Nanobody variants against a CoA-binding domain-containing protein

The nanobody covers a largely helical surface of its target, a CoA-binding domain-containing protein. Acidic side chains lie among a few hydrophobic ones, and the adjoining loops add further polar groups. All structures and binding effects here are computed rather than measured, and may be mistaken.

Target sequence: MQNPTQDTMRELLENAKSIAVVGLSDKEDRTSFQIAKAMQQEGYKIIPVNPTVDEVLGEKSYNTLAEVEESIDIINVFRRPEHLVEVAEDALNTNCKVFWAQQGIVNEEADELLKENEFTVIMDSCIKVVHAVTVGK

Starting nanobody: EVQLVESGGGLVQAGGSLRLSCAASGFDVHLHLVGWYRQAPGKQRVVVASIMFTRPPNYPDSVKGRFTISRDNAKNTVYLQMNSLKPEDTAVYYCAKVLRLPNGEKTHWGQGTQVTVSS

Co-folded model of the target and the binder:
Amino acid sequence: MQNPTQDTMRELLENAKSIAVVGLSDKEDRTSFQIAKAMQQEGYKIIPVNPTVDEVLGEKSYNTLAEVEESIDIINVFRRPEHLVEVAEDALNTNCKVFWAQQGIVNEEADELLKENEFTVIMDSCIKVVHAVTVGK
Amino acid sequence: EVQLVESGGGLVQAGGSLRLSCAASGFDVHLHLVGWYRQAPGKQRVVVASIMFTRPPNYPDSVKGRFTISRDNAKNTVYLQMNSLKPEDTAVYYCAKVLRLPNGEKTHWGQGTQVTVSS
Repeated sequence: MQNPTQDTMRELLENAKSIAVVGLSDKEDRTSFQIAKAMQQEGYKIIPVNPTVDEVLGEKSYNTLAEVEESIDIINVFRRPEHLVEVAEDALNTNCKVFWAQQGIVNEEADELLKENEFTVIMDSCIKVVHAVTVGK
Repeated sequence: EVQLVESGGGLVQAGGSLRLSCAASGFDVHLHLVGWYRQAPGKQRVVVASIMFTRPPNYPDSVKGRFTISRDNAKNTVYLQMNSLKPEDTAVYYCAKVLRLPNGEKTHWGQGTQVTVSS
């Protein structure tokens, strides 16, 4: 699998308003919380998706992506690689076509499934870092 | 070109069974959201079974336990096994490939096959 160009990722971030964050922890010392908070501070609407929490960063948490009734521009994923196919299948039931797995998270089967269903797929990449070096420059 | 061709419909008495087939071309059935829908006279088209990749099939309560969706990936074919049929199952049945998009859905429909359940 190969990520899009930096220019493509810049355009995705510039055009997006909402980010659904799958696996967003309510614990402030977790990477998912820190990254989501940073993106919220940049003006993105954060939509938490985590069945184990009720609320994160002042936003209602949904149990699944399928339950999200709001528009989703980017699906950002903080789940272990062995769970990525499950998340990808959930994503297919949304109107969103951008799937962005955090640094250290790669799954080739999920990549194939998503690309066959017309997703733009980013894996092994930190959305905060890409935002800082593209939009934030 | 995406094509879906349904077959196996017909007349059956209540309590009977039918097996519908959907031969697909132009896409791989195991990598896409595929479903069976039905439309009774004067009603909207509604889903009765769906299947996607590794997920368990999904069914509405009205047919759960009586209908089974399956696929044969080698033949690129999706099936609907309908058991314990009731007169209220009478409808045109459609096979569909569904792609969700930012501005709605894109659905490819088959031509439909009539199922009539007599009392």

In the starting model, the binder's CDR1 lies against target Leu113, Glu116 and Asn117, its CDR2 gathers around target Glu89, and its CDR3 follows the target loop bearing Asn95 and Lys97. Each candidate is compared with the parent sequence, meaning the best design up to that point.

The first candidate is L99V+L101Q; relative to the parent sequence, predicted binding deteriorates. In the parent's CDR3, Leu99 rests against target Asn117 and Glu118, and the Leu101 backbone hydrogen-bonds to target Asn95. Valine may be too short to keep the packing, but the candidate cannot be placed reliably, and the two effects are not separated.

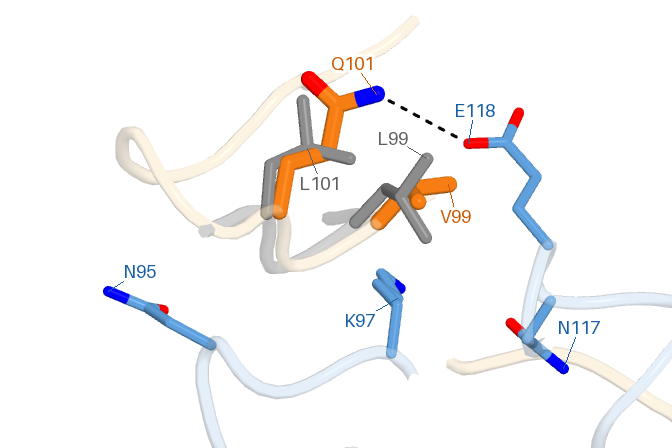
L99V+L101Q near target Asn95, Lys97, Asn117 and Glu118, with old side chains gray, new ones orange and target residues blue. Dashes in these pictures mark polar contacts in a single prediction; the text goes by what most predictions agree on, which may be fewer bonds.

The verdict on L31I is reduced binding in the prediction. Leu31 in CDR1 sits against target Leu113 and Glu116, with its backbone hydrogen-bonded to Asn117. Isoleucine is equally large but branches closer to the backbone, so shape probably matters here, although the new pose is too uncertain to confirm this.

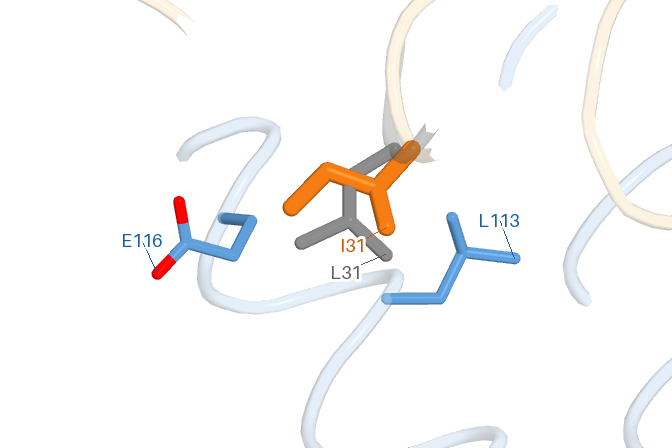
L31I laid onto the parent's pose, beside target Leu113 and Glu116.

With L101Q alone, the binder's predicted affinity falls. The parent's hydrogen bond from this CDR3 position to target Asn95 uses the backbone, which glutamine also has, and no dependable pose emerges to explain the loss. This mutation could be enough to account for the decline of L99V+L101Q.

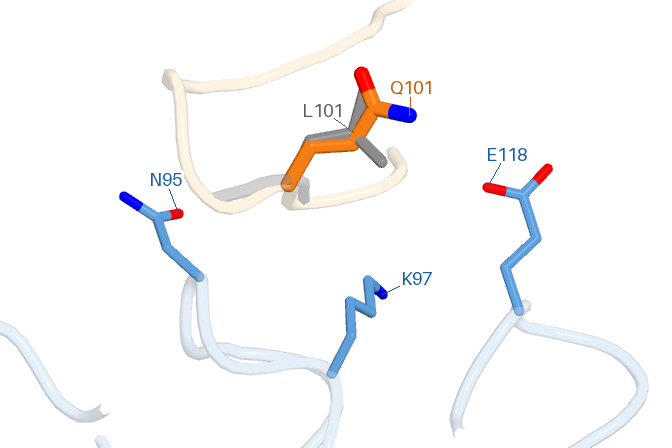
L101Q with target Asn95, Lys97 and Glu118.

Next is H32S+R100Y; relative to the parent sequence, predicted binding improves greatly. In CDR1, His32 only grazes target Glu116 and Asn117, and serine just brushes Asn117. In CDR3, Tyr100 gives up arginine's hydrogen bond to the backbone of target Asn93, but lies against Asn95 as well as Asn93 and keeps the backbone bond to Lys97. Binder Pro102 eases away from Lys97. A flat ring may suit these asparagine amides, though the gain belongs to the pair, and both mutations are carried forward.

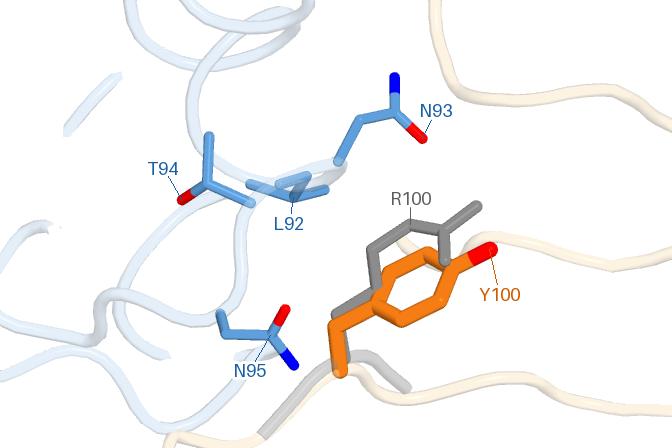
R100Y with target Leu92, Asn93, Thr94 and Asn95.

The verdict on L101Q in this new parent is essentially unchanged predicted binding. Gln101 keeps the backbone bond to target Asn95 and adds a hydrogen bond to Glu118, while binder Pro102 settles back against target Lys97. The added bond may do little more than replace bonds to water. The mutation is not kept, but its differing outcomes show how an effect can depend on the surrounding sequence.

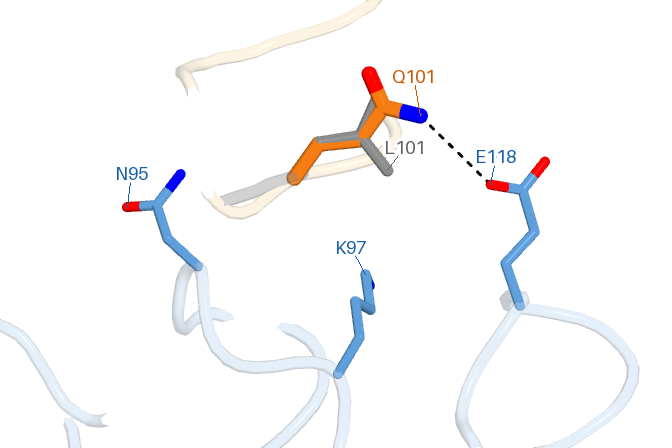
L101Q in the Ser32 and Tyr100 background, with target Asn95, Lys97 and Glu118.

When F53G modifies the binder, its computed affinity falls sharply. Phe53 in CDR2 spans target Val85, Glu89, Glu109 and Leu113, where hydrophobic side chains and the carbon stems of glutamates offer a bed for a ring. Glycine removes the side chain and probably loosens the loop, and the model finds no convincing placement.

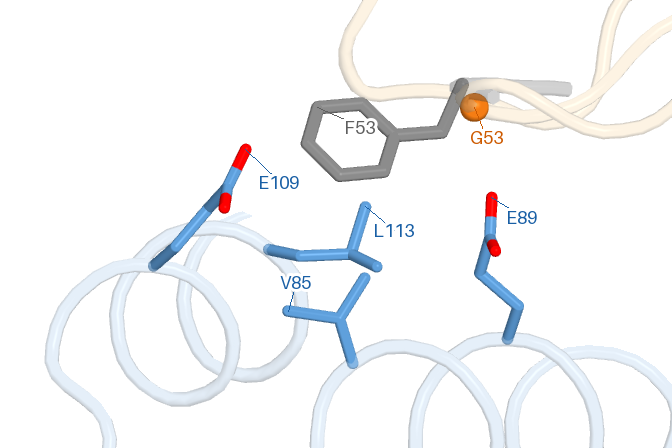
F53G laid onto the parent's pose, with target Val85, Glu89, Glu109 and Leu113.

For G104I, modelled binding deteriorates severely relative to the parent sequence. Gly104 in CDR3 hydrogen-bonds through its backbone to target Asn95. The candidate's pose is unresolved, but a bulky, branched residue plausibly crowds the loop or forbids a backbone shape that glycine adopts easily.

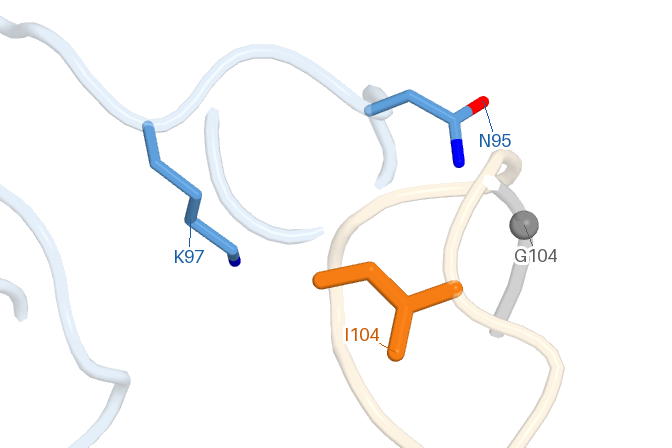
G104I laid onto the parent's pose, with target Asn95 and Lys97.

The verdict on F53T+T54L is greatly reduced predicted binding. In CDR2, threonine replaces the ring that covers target Val85 and Leu113, while leucine removes the hydroxyl with which Thr54 hydrogen-bonds to target Glu89. Either loss could matter, and there is no trustworthy pose to help apportion them.

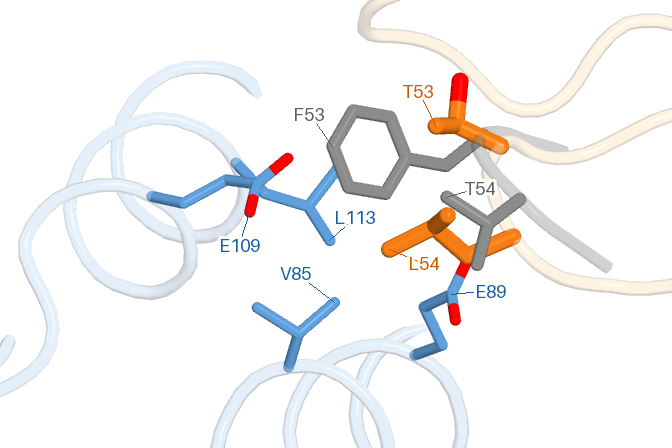
F53T+T54L laid onto the parent's pose, with target Val85, Glu89, Glu109 and Leu113.

Through T54H alone, the binder's expected affinity drops steeply. Thr54 holds target Glu89 with both backbone and side chain, an arrangement well suited to a carboxylate. Histidine can also donate a hydrogen bond, but its larger ring probably cannot match that geometry. Its own contacts remain uncertain.

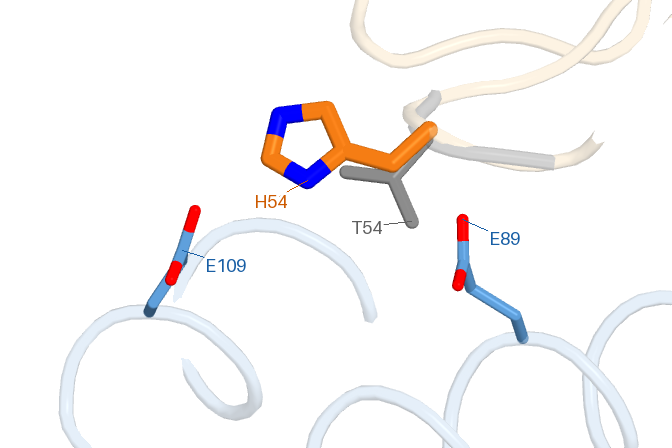
T54H laid onto the parent's pose, with target Glu89 and Glu109.

The next candidate is M52L; relative to the parent sequence, predicted binding improves. Both side chains at this CDR2 position rest against target Glu89 and Leu92, and binder Arg55 loses its backbone bond to Glu89, so the contacts do not explain the gain. Leucine may fill the same space with less flexibility to give up. M52L joins the parent sequence.

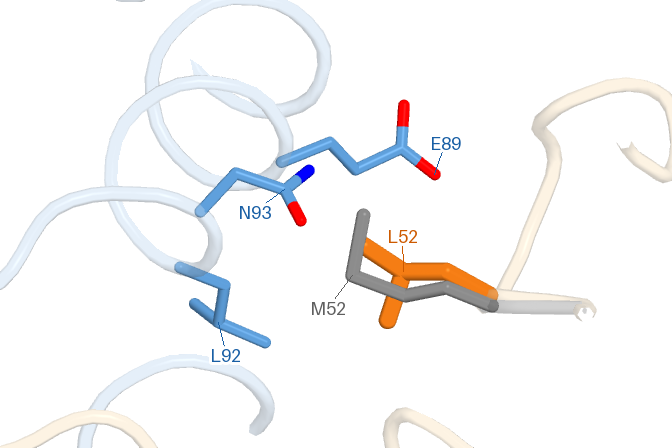
M52L with target Glu89, Leu92 and Asn93.

The verdict on L52F+R55K is much weaker computed binding. In the parent's CDR2, Leu52 meets target Glu89 and Leu92, while Arg55 forms salt bridges with Glu89 and Asp90 and hydrogen-bonds to the Glu86 backbone. Phenylalanine may be too bulky, and lysine keeps the charge without arginine's broad hydrogen-bonding head. With no reliable pose, neither explanation can be singled out.

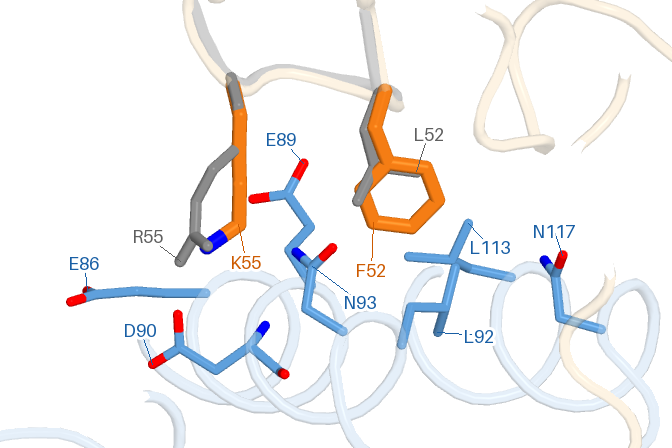
L52F+R55K laid onto the parent's pose, with target residues including Glu86, Glu89, Asp90 and Leu92.

Y100R returns arginine to CDR3, and predicted affinity falls. Arg100 keeps the contact with target Asn93 and the backbone bond to Lys97, but does not cover Asn95 as tyrosine does. Binder Leu101 and Gly104 also lose their backbone bonds to Asn95. This suggests that Tyr100 contributes in its own right, perhaps by steadying the loop.

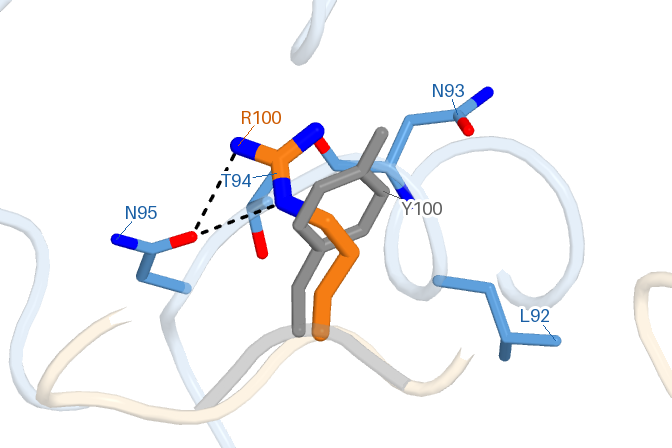
Y100R with target Leu92, Asn93, Thr94 and Asn95.

For D28T, computed binding improves relative to the parent sequence. Asp28 in CDR1 places a negative charge close to target Glu116, whereas neutral Thr28 makes a backbone hydrogen bond to that residue. Relief of repulsion probably allows the closer fit, so the benefit need not be specific to threonine. D28T is carried forward.

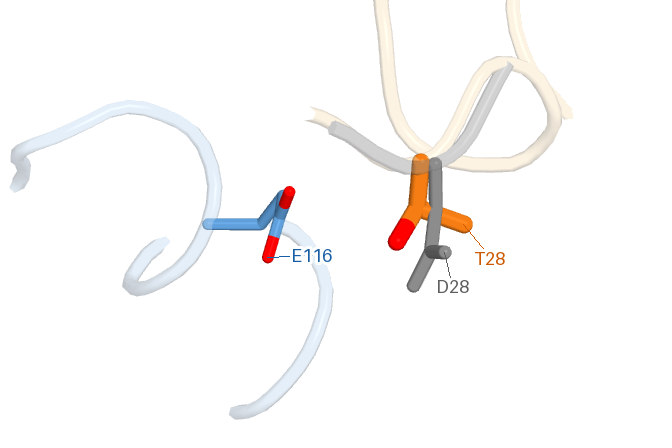
D28T with target Glu116.

The verdict on G104T is sharply reduced binding in the model. Thr104 loses glycine's bond to target Asn95 and makes no lasting contact of its own. The backbone bonds from binder Tyr100 to target Lys97 and from binder Leu101 to Asn95 also disappear, and binder Leu31 leaves target Leu113. A side chain here seems to disturb the fit well beyond its own position.

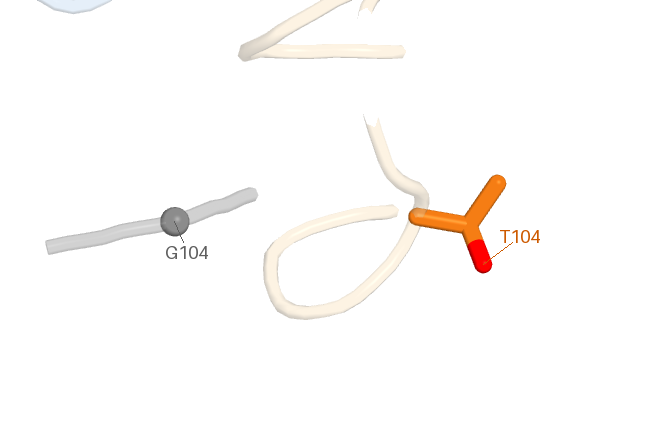
G104T with the parent laid onto the candidate's pose, and no target residue drawn.

When R55K+Y100R modifies the binder, predicted affinity falls a long way. Lys55 keeps the salt bridge to target Asp90 and still touches Glu89, gaining a backbone bond to it, but loses the Glu89 salt bridge and the bond to Glu86. Arg100 and binder Gly104 lose their hold on target Asn95, and binder Leu52 leaves Glu89. The drop exceeds that of Y100R alone, hinting that lysine adds a cost, although the parent has since changed.

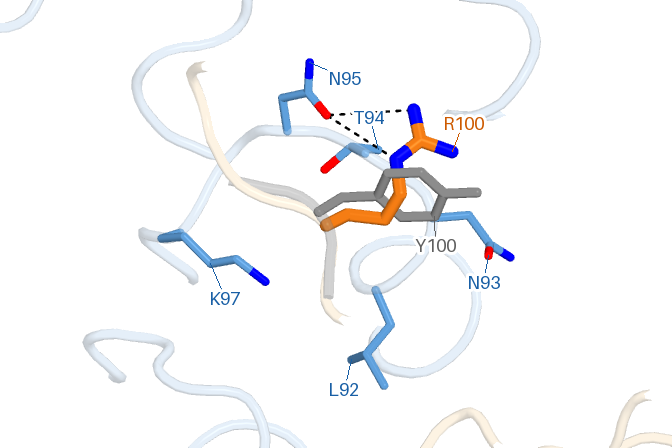
The Y100R part of R55K+Y100R, with target Leu92, Asn93, Thr94, Asn95 and Lys97.

Next is P102T; relative to the parent sequence, modelled binding deteriorates. Pro102 in CDR3 only skims target Asn95 and Lys97, while Thr102 forms a backbone-to-backbone hydrogen bond with Asn95. The contacts therefore do not account for the decline. Proline's rigidity may be worth more to the loop than the new bond.

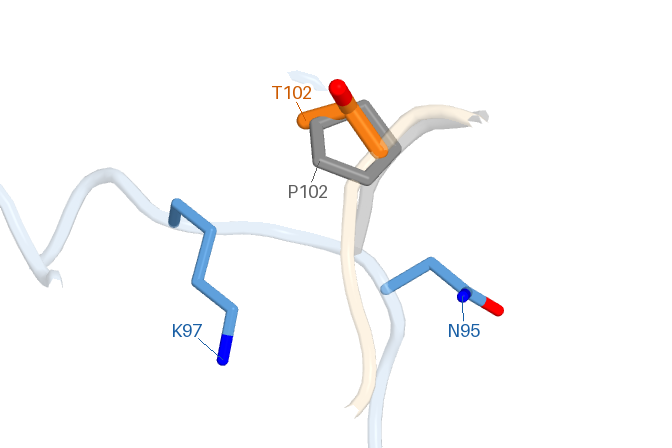
P102T with target Asn95 and Lys97.

The verdict on F53H is roughly unchanged predicted binding. His53 stays against target Glu89 and Leu113, loses the contact with Val85, and hydrogen-bonds to Glu109 where phenylalanine simply rests on it. A polar ring apparently makes up for some lost packing. The parent sequence keeps Phe53.

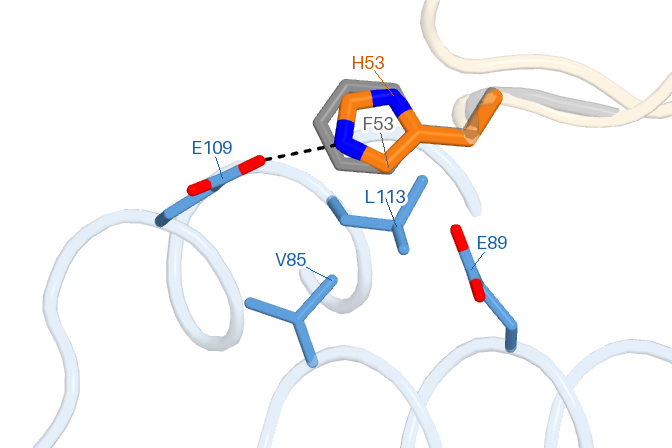
F53H with target Val85, Glu89, Glu109 and Leu113.

With S32R+G104A, the binder's expected affinity falls markedly. Ser32 in CDR1 lightly touches target Asn117, and Gly104 in CDR3 bonds to target Asn95; their replacements cannot be located with confidence. The result fits the other losses at Gly104, but the long arginine could also cause crowding, so alanine cannot be blamed alone.

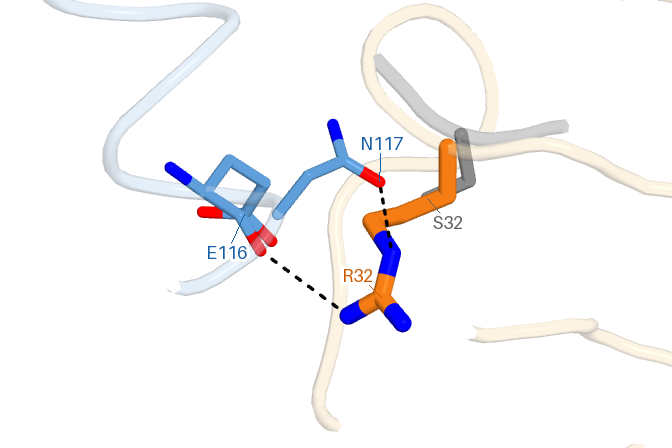
The S32R part of S32R+G104A, with target Glu116 and Asn117.

The best design overall carries D28T+H32S+M52L+R100Y. It is predicted to bind far better than the starting nanobody, and its interface is modelled with confidence.

Final sequence: EVQLVESGGGLVQAGGSLRLSCAASGFTVHLSLVGWYRQAPGKQRVVVASILFTRPPNYPDSVKGRFTISRDNAKNTVYLQMNSLKPEDTAVYYCAKVLYLPNGEKTHWGQGTQVTVSS

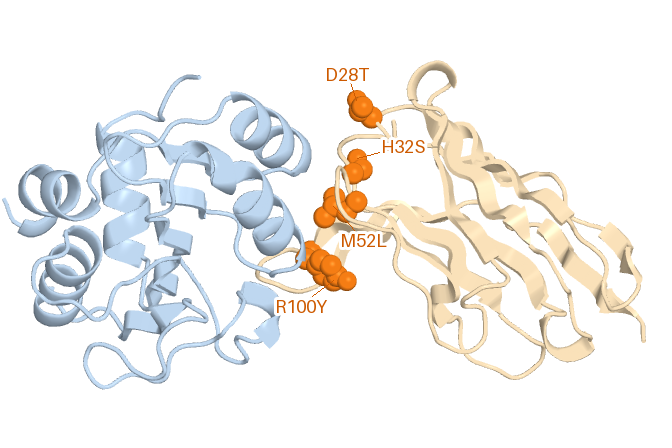
The whole final complex, with the target pale blue, the binder pale orange and the side chains that differ from the start as orange spheres.

The predictions favor a binder whose CDR2 closely surrounds target Glu89. That means leucine in preference to methionine at position 52, a ring at 53 (phenylalanine or histidine), a small hydroxyl-bearing threonine at 54, and probably arginine at 55 to bridge target Glu89 and Asp90. In CDR1, they favor a neutral residue at 28 beside target Glu116 and leucine at 31 against target Leu113. Serine at 32 is part of the best design, though its own contribution is untested.

In CDR3, the favored arrangement has Leu99 against target Asn117 and Glu118, tyrosine at 100 across target Asn93 and Asn95, and backbone hydrogen bonds to Asn95 and Lys97, apparently supported by the binder's Pro102 and Gly104. The predictions argue against a negative charge at binder position 28, isoleucine at 31, loss of the ring at 53, bulk at 54 and a side chain at 104. They also caution against judging a mutation by an added hydrogen bond alone, since those gained at positions 101 and 102 bring no predicted improvement.